# Side-chain substitutions in a nanobody directed at a Trichoderma CENP-V/GFA protein

A surface that mixes charged and hydrophobic groups poses a double problem: a binder must cover the nonpolar side chains while leaving each nearby charge with either water or a partner. The site studied here, on a CENP-V/GFA domain-containing protein from Trichoderma, was of this kind, with leucine, isoleucine and tryptophan exposed on strands among acidic residues and lysines. Nothing was measured, and all structures and outcomes came from computational prediction.

Target sequence: MTTGSCYCGKIKIEFTGEPERKAICHCSNCRHYTGSMFSNNYVIPSDRFKVFGDPKEISKIADSGKLIVNCFCGDCGTTMYRWGDAFGGKEGMRIIQSGILDDKNIIDDFRPDLEMFTEDRVKWIVVIDGLAQHEKMPQS

Starting nanobody sequence: EVQLVESGGGLVQAGESLRLSCAASGSTSTITVMGWYRQPPGKQREGVAAILNNGFIVYAESVKGRFAISKANAKNTVYLQMNSLRPEDTAVYYCKVYTTTRDYWGQGTQVTVSS

Backbone model:
Amino acid sequence: MTTGSCYCGKIKIEFTGEPERKAICHCSNCRHYTGSMFSNNYVIPSDRFKVFGDPKEISKIADSGKLIVNCFCGDCGTTMYRWGDAFGGKEGMRIIQSGILDDKNIIDDFRPDLEMFTEDRVKWIVVIDGLAQHEKMPQS
Amino acid sequence: EVQLVESGGGLVQAGESLRLSCAASGSTSTITVMGWYRQPPGKQREGVAAILNNGFIVYAESVKGRFAISKANAKNTVYLQMNSLRPEDTAVYYCKVYTTTRDYWGQGTQVTVSS
Repeated sequence: MTTGSCYCGKIKIEFTGEPERKAICHCSNCRHYTGSMFSNNYVIPSDRFKVFGDPKEISKIADSGKLIVNCFCGDCGTTMYRWGDAFGGKEGMRIIQSGILDDKNIIDDFRPDLEMFTEDRVKWIVVIDGLAQHEKMPQS
Repeated sequence: EVQLVESGGGLVQAGESLRLSCAASGSTSTITVMGWYRQPPGKQREGVAAILNNGFIVYAESVKGRFAISKANAKNTVYLQMNSLRPEDTAVYYCKVYTTTRDYWGQGTQVTVSS
């Protein structure tokens, strides 16, 4: 069982098993969402995920026309995970920000599989060796 | 289970207004998000507007300033006020709600905007 928490500890998450996808995203939305140069994401089905506490939610309708809901701690501001129609709705996936995991060794073991929106990579950030590279979303 | 009934669609001229309603029934206490999607002829469904339990409201860029979403909590009803309608707003409009565990769709109501 893998655990994560916000900076102040009031919001906690748990999930079981390995993420179905481990992806770095360079798109502008992810930079603004995280306040970082990119996001690092673990994709977990809703039936393997639990949240404890009362995270705040804000939402956006993406350019694709799909609802995205961002979940964060209202007390300390930590961005924790996303859900929405882009990710299969409530019965679909949770997109967890990897930096909230409590055990760094698990983050070390969950090396990303791919980088996406690489056309938007900030120029001084180097390509990570061995990861699949996608200019936009990976093709289905 | 949640059941959704949309109403208020119809045929209007460009520049006119319509107000859509969606009444939710059943396990309504589990609803966390209510919203509207539309499917224009020959296109995929796209989100139009949503309102969260905390009152946070979002709009698709194409409808900002023209459409307004609201809800009546006591009636479990969400509304979409559509002003300054254009022919490109022609679509089947669907109510969608998100509960703690899953999503539900309404049956849809046709909105047709003629020139």

Residues were numbered sequentially along each chain, without an antibody scheme. In the starting model, the binder's CDR2 lay along the target strand from Glu57 to Ile61, and Val33 of CDR1 rested on target Trp83. Binder Tyr37, Lys96 and Tyr98 converged on target Asp85, while framework Gly47 made a backbone hydrogen bond with target Gly65.

## Asparagine 54 to threonine

The candidate bearing asparagine 54 to threonine was predicted to bind about as well as the starting design, which was retained. In CDR2, Asn54 had hydrogen-bonded to the backbone of target Glu57, whereas threonine made no lasting contact. That bond apparently contributed little.

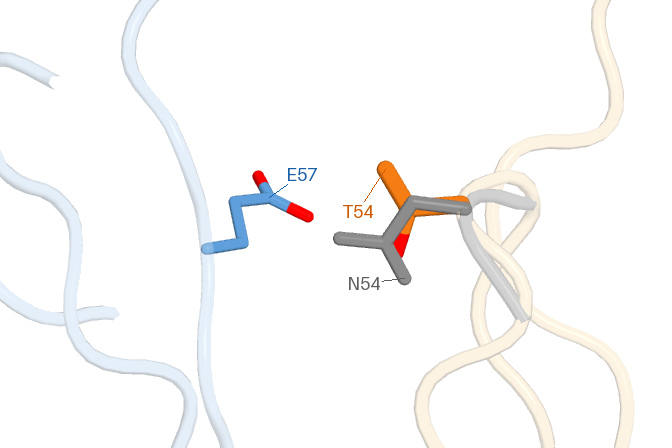
Asparagine 54 to threonine beside target Glu57, with the old side chain gray, the new one orange and the target's residues blue. In every panel, a dashed line is a polar contact in that particular model; the description keeps to bonds found in a majority of the models.

## Threonine 32 to serine, asparagine 54 to threonine, phenylalanine 56 to serine and valine 58 to alanine

With these four substitutions, the binder was expected to bind more strongly, and it became the best design so far. In CDR2, Ser56 only grazed target Ile58 and Ser59, against which phenylalanine had packed, and Ala58 kept target Ser59 and Lys60 but lost Ile61. Binder positions 32 and 54 made only light contact, while Asp103 of CDR3 newly met target Gly89. These mostly reduced contacts did not explain the gain, and no single substitution could be credited.

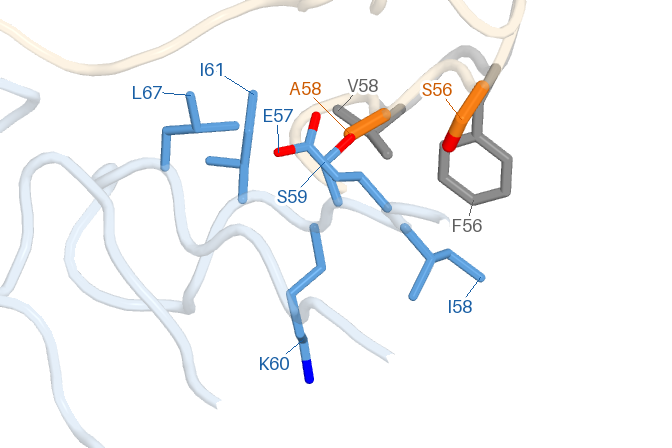
Valine 58 to alanine and phenylalanine 56 to serine, with target Glu57 to Ile61 and Leu67.

## Valine 33 to tyrosine, alanine 50 to tryptophan, leucine 52 to asparagine and lysine 96 to asparagine

This candidate was dropped, its predicted binding being far worse. The replaced residues had contacted target Trp83, Leu67, Glu57, Ser59 and Asp85, but the new complex could not be modelled reliably. Crowding by two aromatic rings and loss of the salt bridge from binder Lys96 were both possible causes.

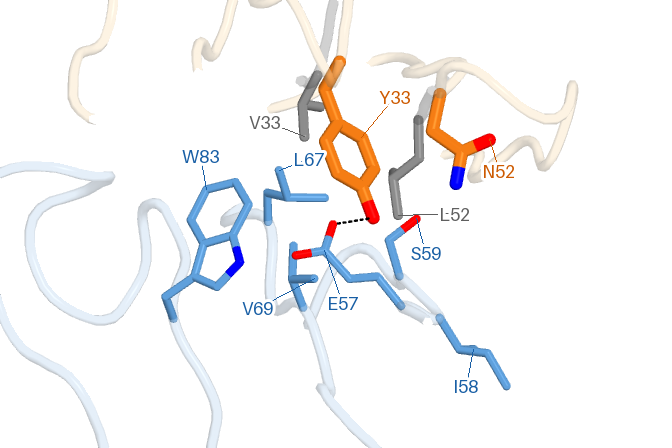
Valine 33 to tyrosine and leucine 52 to asparagine, near target Glu57, Ser59 and Trp83.

## Leucine 52 to glycine

Changing leucine 52 to glycine seemed to leave predicted affinity about where it was, and leucine was kept. Its packing against target Glu57 and Ser59 vanished, and binder Asp103 lost contacts with target Gly89 and Lys90. New hydrogen bonds from binder Thr54 and Ser56 to the target strand's backbone may have compensated.

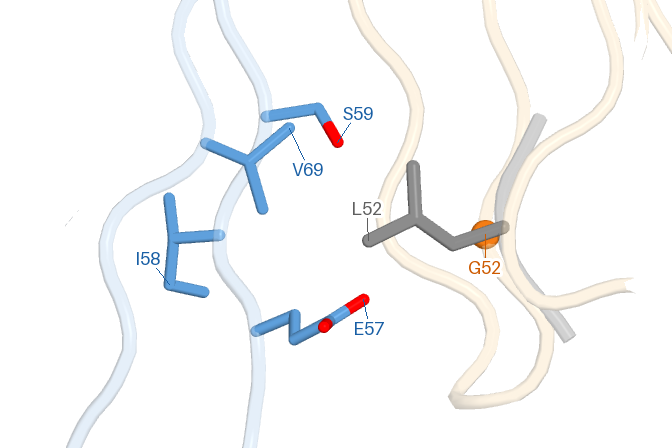
Leucine 52 to glycine, with target Glu57, Ile58, Ser59 and Val69.

## Tyrosine 98 to arginine

With tyrosine 98 changed to arginine, the binder plausibly bound far worse, according to the prediction. This CDR3 ring had lain against target Leu67, Trp83, Asp85 and Lys90 and hydrogen-bonded to Asp85. The arginine candidate had no reliable placement, perhaps because a large cation suited neither the hydrophobic neighbours nor the lysine.

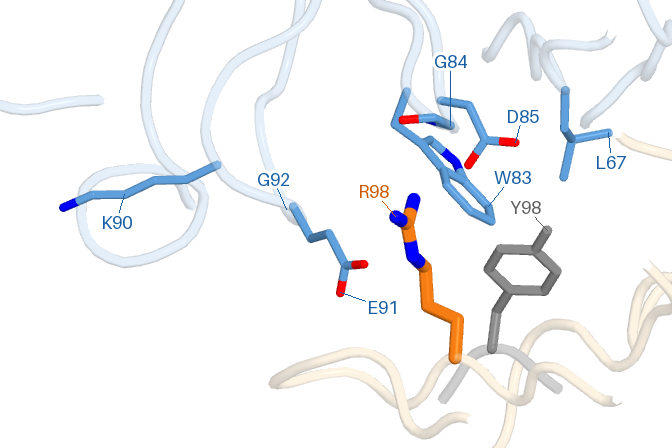
Tyrosine 98 to arginine, among target Leu67, Trp83, Asp85 and Lys90.

## Lysine 96 to glycine

Introduced into the best design so far, lysine 96 to glycine loosened predicted binding. The salt bridge from CDR3 to target Asp85 disappeared, and binder Tyr98 lost its packing against target Asp85 and Lys90. The lysine probably both balanced the carboxylate and steadied neighbouring contacts.

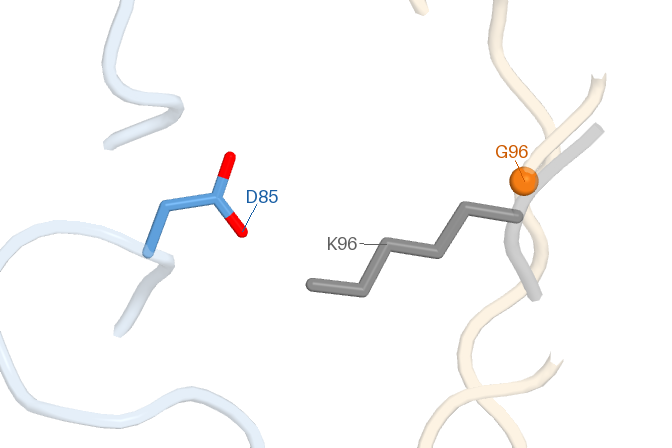
Lysine 96 to glycine, opposite target Asp85.

## Alanine 50 to glycine

The binder bearing alanine 50 to glycine was predicted to bind far worse than the best design so far. This CDR2 methyl group had only brushed target Leu67, yet without it no dependable complex emerged. So slight a contact hardly explained the loss, although glycine may also have made the binder's backbone too flexible.

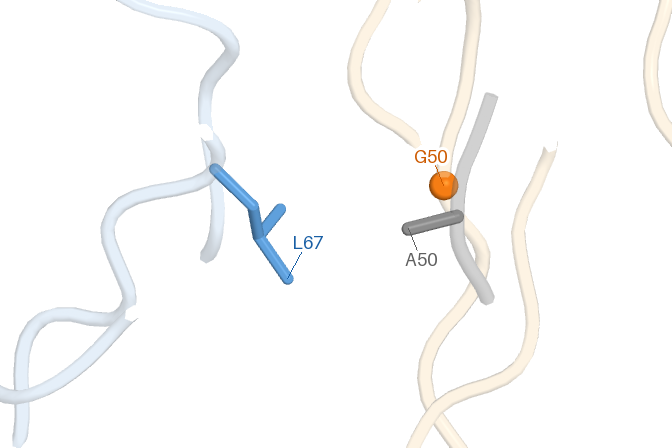
Alanine 50 to glycine, beside target Leu67.

## Alanine 50 to methionine

When alanine 50 was changed to methionine, the binder was expected to bind more strongly, and the substitution was carried forward. A glancing contact with target Leu67 became real packing, although binder Asp103 lost target Gly89. The longer, flexible, nonpolar side chain probably filled space that alanine had left open.

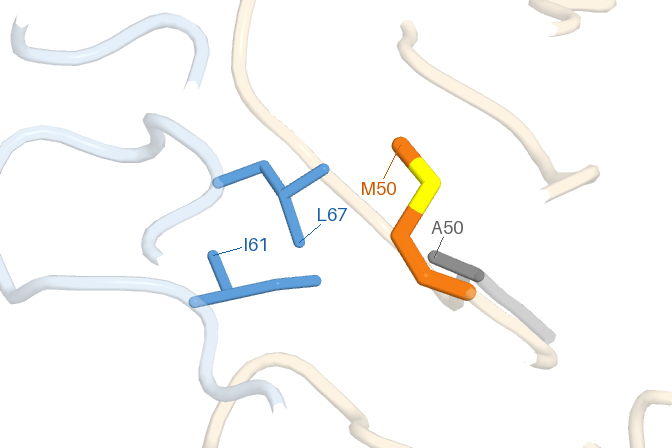
Alanine 50 to methionine, with target Ile61 and Leu67.

## Aspartate 103 to tyrosine

The aspartate 103 to tyrosine candidate was discarded, with far weaker computed binding. In CDR3, the aspartate had hydrogen-bonded to the backbone of target Lys90 while lying near the like charge of target Asp85. Tyrosine gave no trustworthy arrangement, suggesting that its bulk or the loss of that bond outweighed any relief of repulsion.

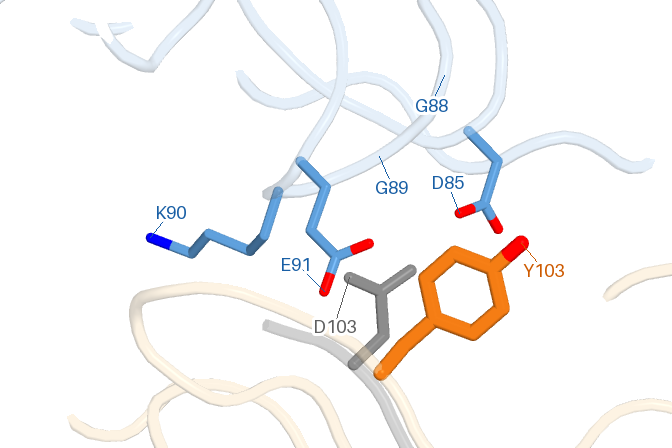
Aspartate 103 to tyrosine, beside target Asp85 and Gly88 to Glu91.

## Serine 32 to asparagine

Serine 32 to asparagine appeared to leave modelled affinity essentially unchanged, so serine stayed. This CDR1 position exchanged a faint contact with target Lys90 for a hydrogen bond to target Glu57, which may only have repaid the cost of displacing water.

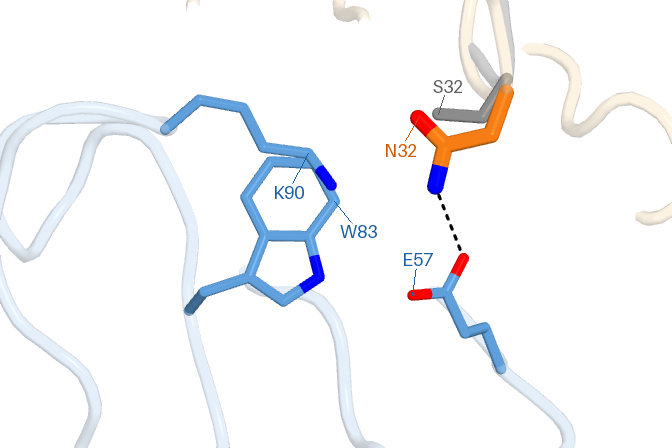
Serine 32 to asparagine, with target Glu57, Trp83 and Lys90.

## Serine 32 to tyrosine

With serine 32 changed to tyrosine, the prediction pointed to far worse binding. The ring packed against target Lys90, which serine had scarcely reached, and new hydrogen bonds formed elsewhere. However, binder Tyr98 lost its packing against target Trp83 and Lys90, and binder Tyr37 lost a hydrogen bond to the backbone of target Leu67. The added bulk seemed to disrupt more than it supplied.

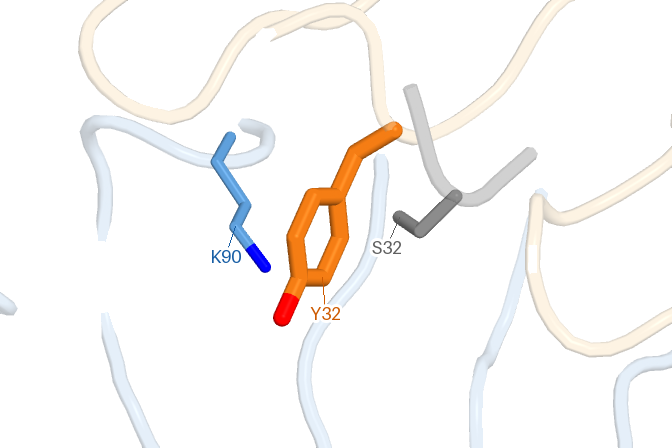
Serine 32 to tyrosine, next to target Lys90.

## Methionine 50 to leucine, leucine 52 to threonine, tyrosine 98 to valine and arginine 102 to tyrosine

Built into the best design so far, these substitutions greatly loosened predicted binding. The replaced residues had packed against target Leu67, Glu57 and Trp83, and Arg102 of CDR3 had formed a salt bridge with target Glu91. No convincing complex remained, and the individual effects could not be separated.

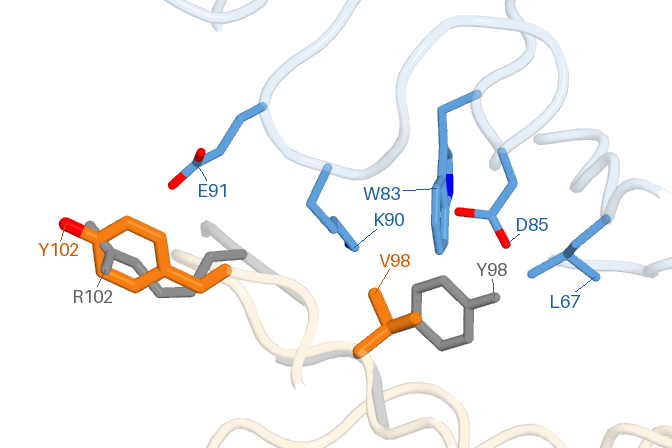
Tyrosine 98 to valine and arginine 102 to tyrosine, overlaid on the earlier design's pose near target Trp83, Asp85 and Glu91.

## Serine 32 to leucine, leucine 52 to valine, tyrosine 98 to glutamate and arginine 102 to asparagine

The candidate carrying these substitutions was predicted to hold the target far less well than the best design so far, and its placement was uncertain. Glutamate would have brought a negative charge near target Asp85, asparagine could not form a salt bridge with target Glu91, and leucine added bulk near target Lys90. Any of these might have contributed.

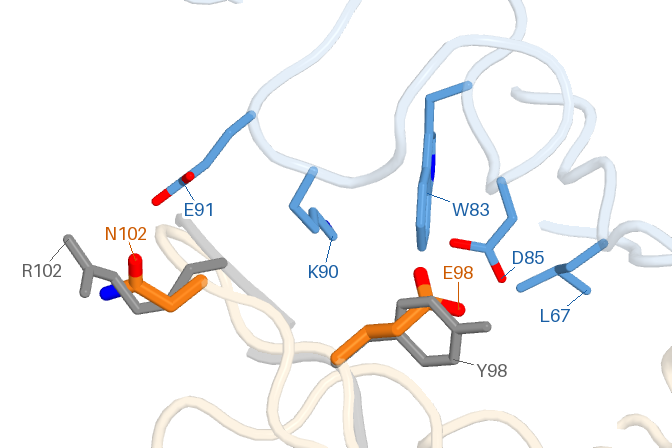
Tyrosine 98 to glutamate and arginine 102 to asparagine, overlaid on the earlier design's pose near target Asp85, Lys90 and Glu91.

## Tyrosine 98 to glycine

Once tyrosine 98 was changed to glycine, the binder was expected to bind more strongly, and it became the best design so far. Of the ring's broad contacts, only a light touch on target Lys90 survived, and binder Arg102 lost its salt bridge. In exchange, binder Ser32 and Thr54 hydrogen-bonded to target Lys90 and Glu57 respectively, binder Leu52 reached target Val69, and binder Asp103 no longer sat close to target Asp85. Removing the side chain may have let the binder settle differently, as a bulky arginine could not.

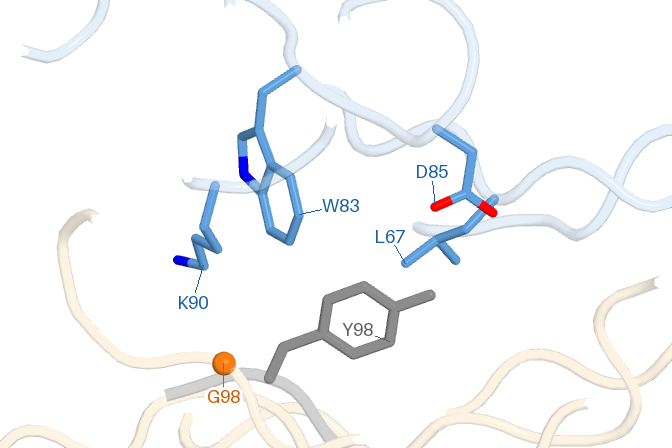
Tyrosine 98 to glycine, among target Leu67, Trp83, Asp85 and Lys90.

## Threonine 54 to histidine

The threonine 54 to histidine candidate brought no clear predicted gain or loss and was not adopted. Histidine left target Glu57 to hydrogen-bond with the target's Asp54 and lie against its Lys56, while binder Ser56 shifted its hydrogen bond from the backbone of target Ser59 to that of Glu57. The trade appeared roughly even.

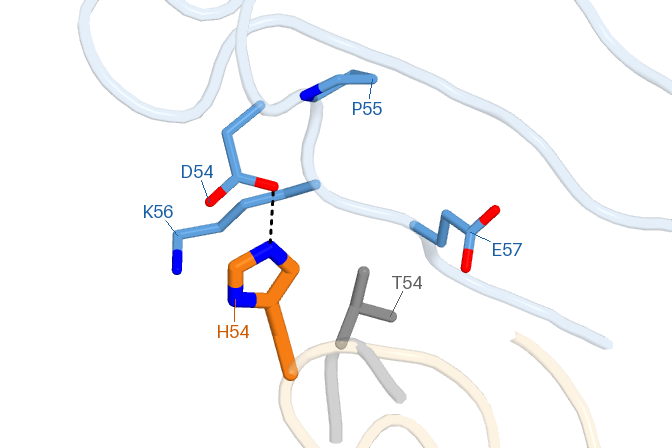
Threonine 54 to histidine, with target Asp54, Pro55, Lys56 and Glu57.

## Serine 32 to phenylalanine

Serine 32 to phenylalanine seemed to leave computed affinity far lower. Serine had hydrogen-bonded to target Lys90, which a phenyl ring could not do, and no reliable complex was obtained. Together with the tyrosine result, this suggested too little room for an aromatic side chain.

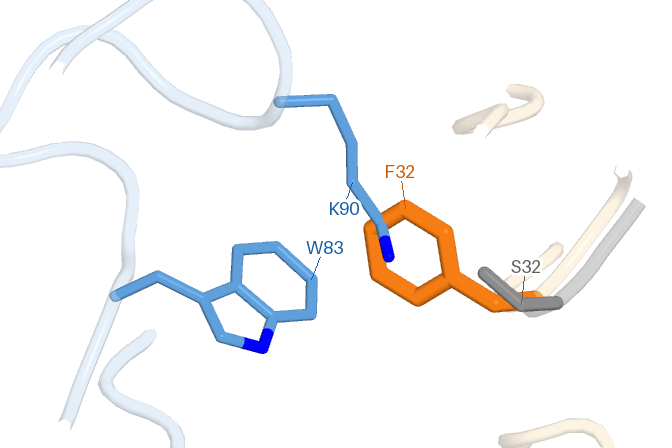
Serine 32 to phenylalanine, overlaid on the earlier design's pose beside target Trp83 and Lys90.

## The resulting design and the preferences of the site

The best design overall combined threonine 32 to serine, alanine 50 to methionine, asparagine 54 to threonine, phenylalanine 56 to serine, valine 58 to alanine and tyrosine 98 to glycine. It was predicted to bind far better than the starting nanobody, through a confidently modelled interface.

Final sequence: EVQLVESGGGLVQAGESLRLSCAASGSTSTISVMGWYRQPPGKQREGVAMILNTGSIAYAESVKGRFAISKANAKNTVYLQMNSLRPEDTAVYYCKVGTTTRDYWGQGTQVTVSS

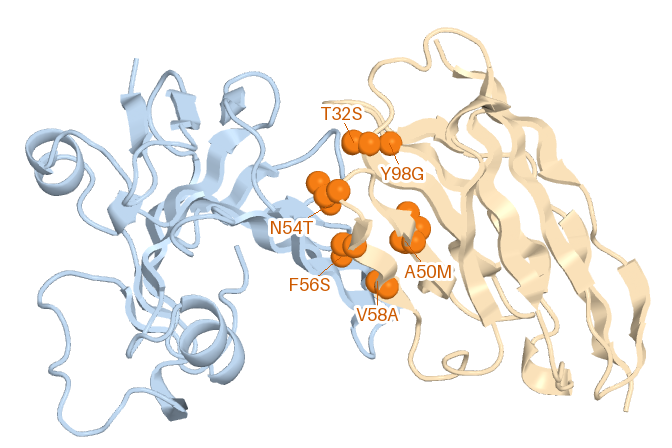
The whole final complex, with the target pale blue, the binder pale orange and the side chains that differ from the start as orange spheres.

The predictions favored a binder with a flexible hydrophobic side chain at position 50 against target Leu67, a lysine at 96 paired with target Asp85, and an aspartate at 103 bonded to the backbone of target Lys90. Binder Val33, Tyr37, Gly47 and Arg102 also supported the interface, meeting target Trp83, Asp85, Gly65 and Glu91 respectively, although none was tested alone.

Elsewhere on the binder, they favored a small polar residue at 32, glycine at 98 and, as part of a combined change, small residues at 56 and 58. Position 54 accepted several polar side chains, and position 52 tolerated losing its side chain. The predictions weighed against aromatic rings at 32, tyrosine at 103, arginine at 98, and glycine at 50 or 96.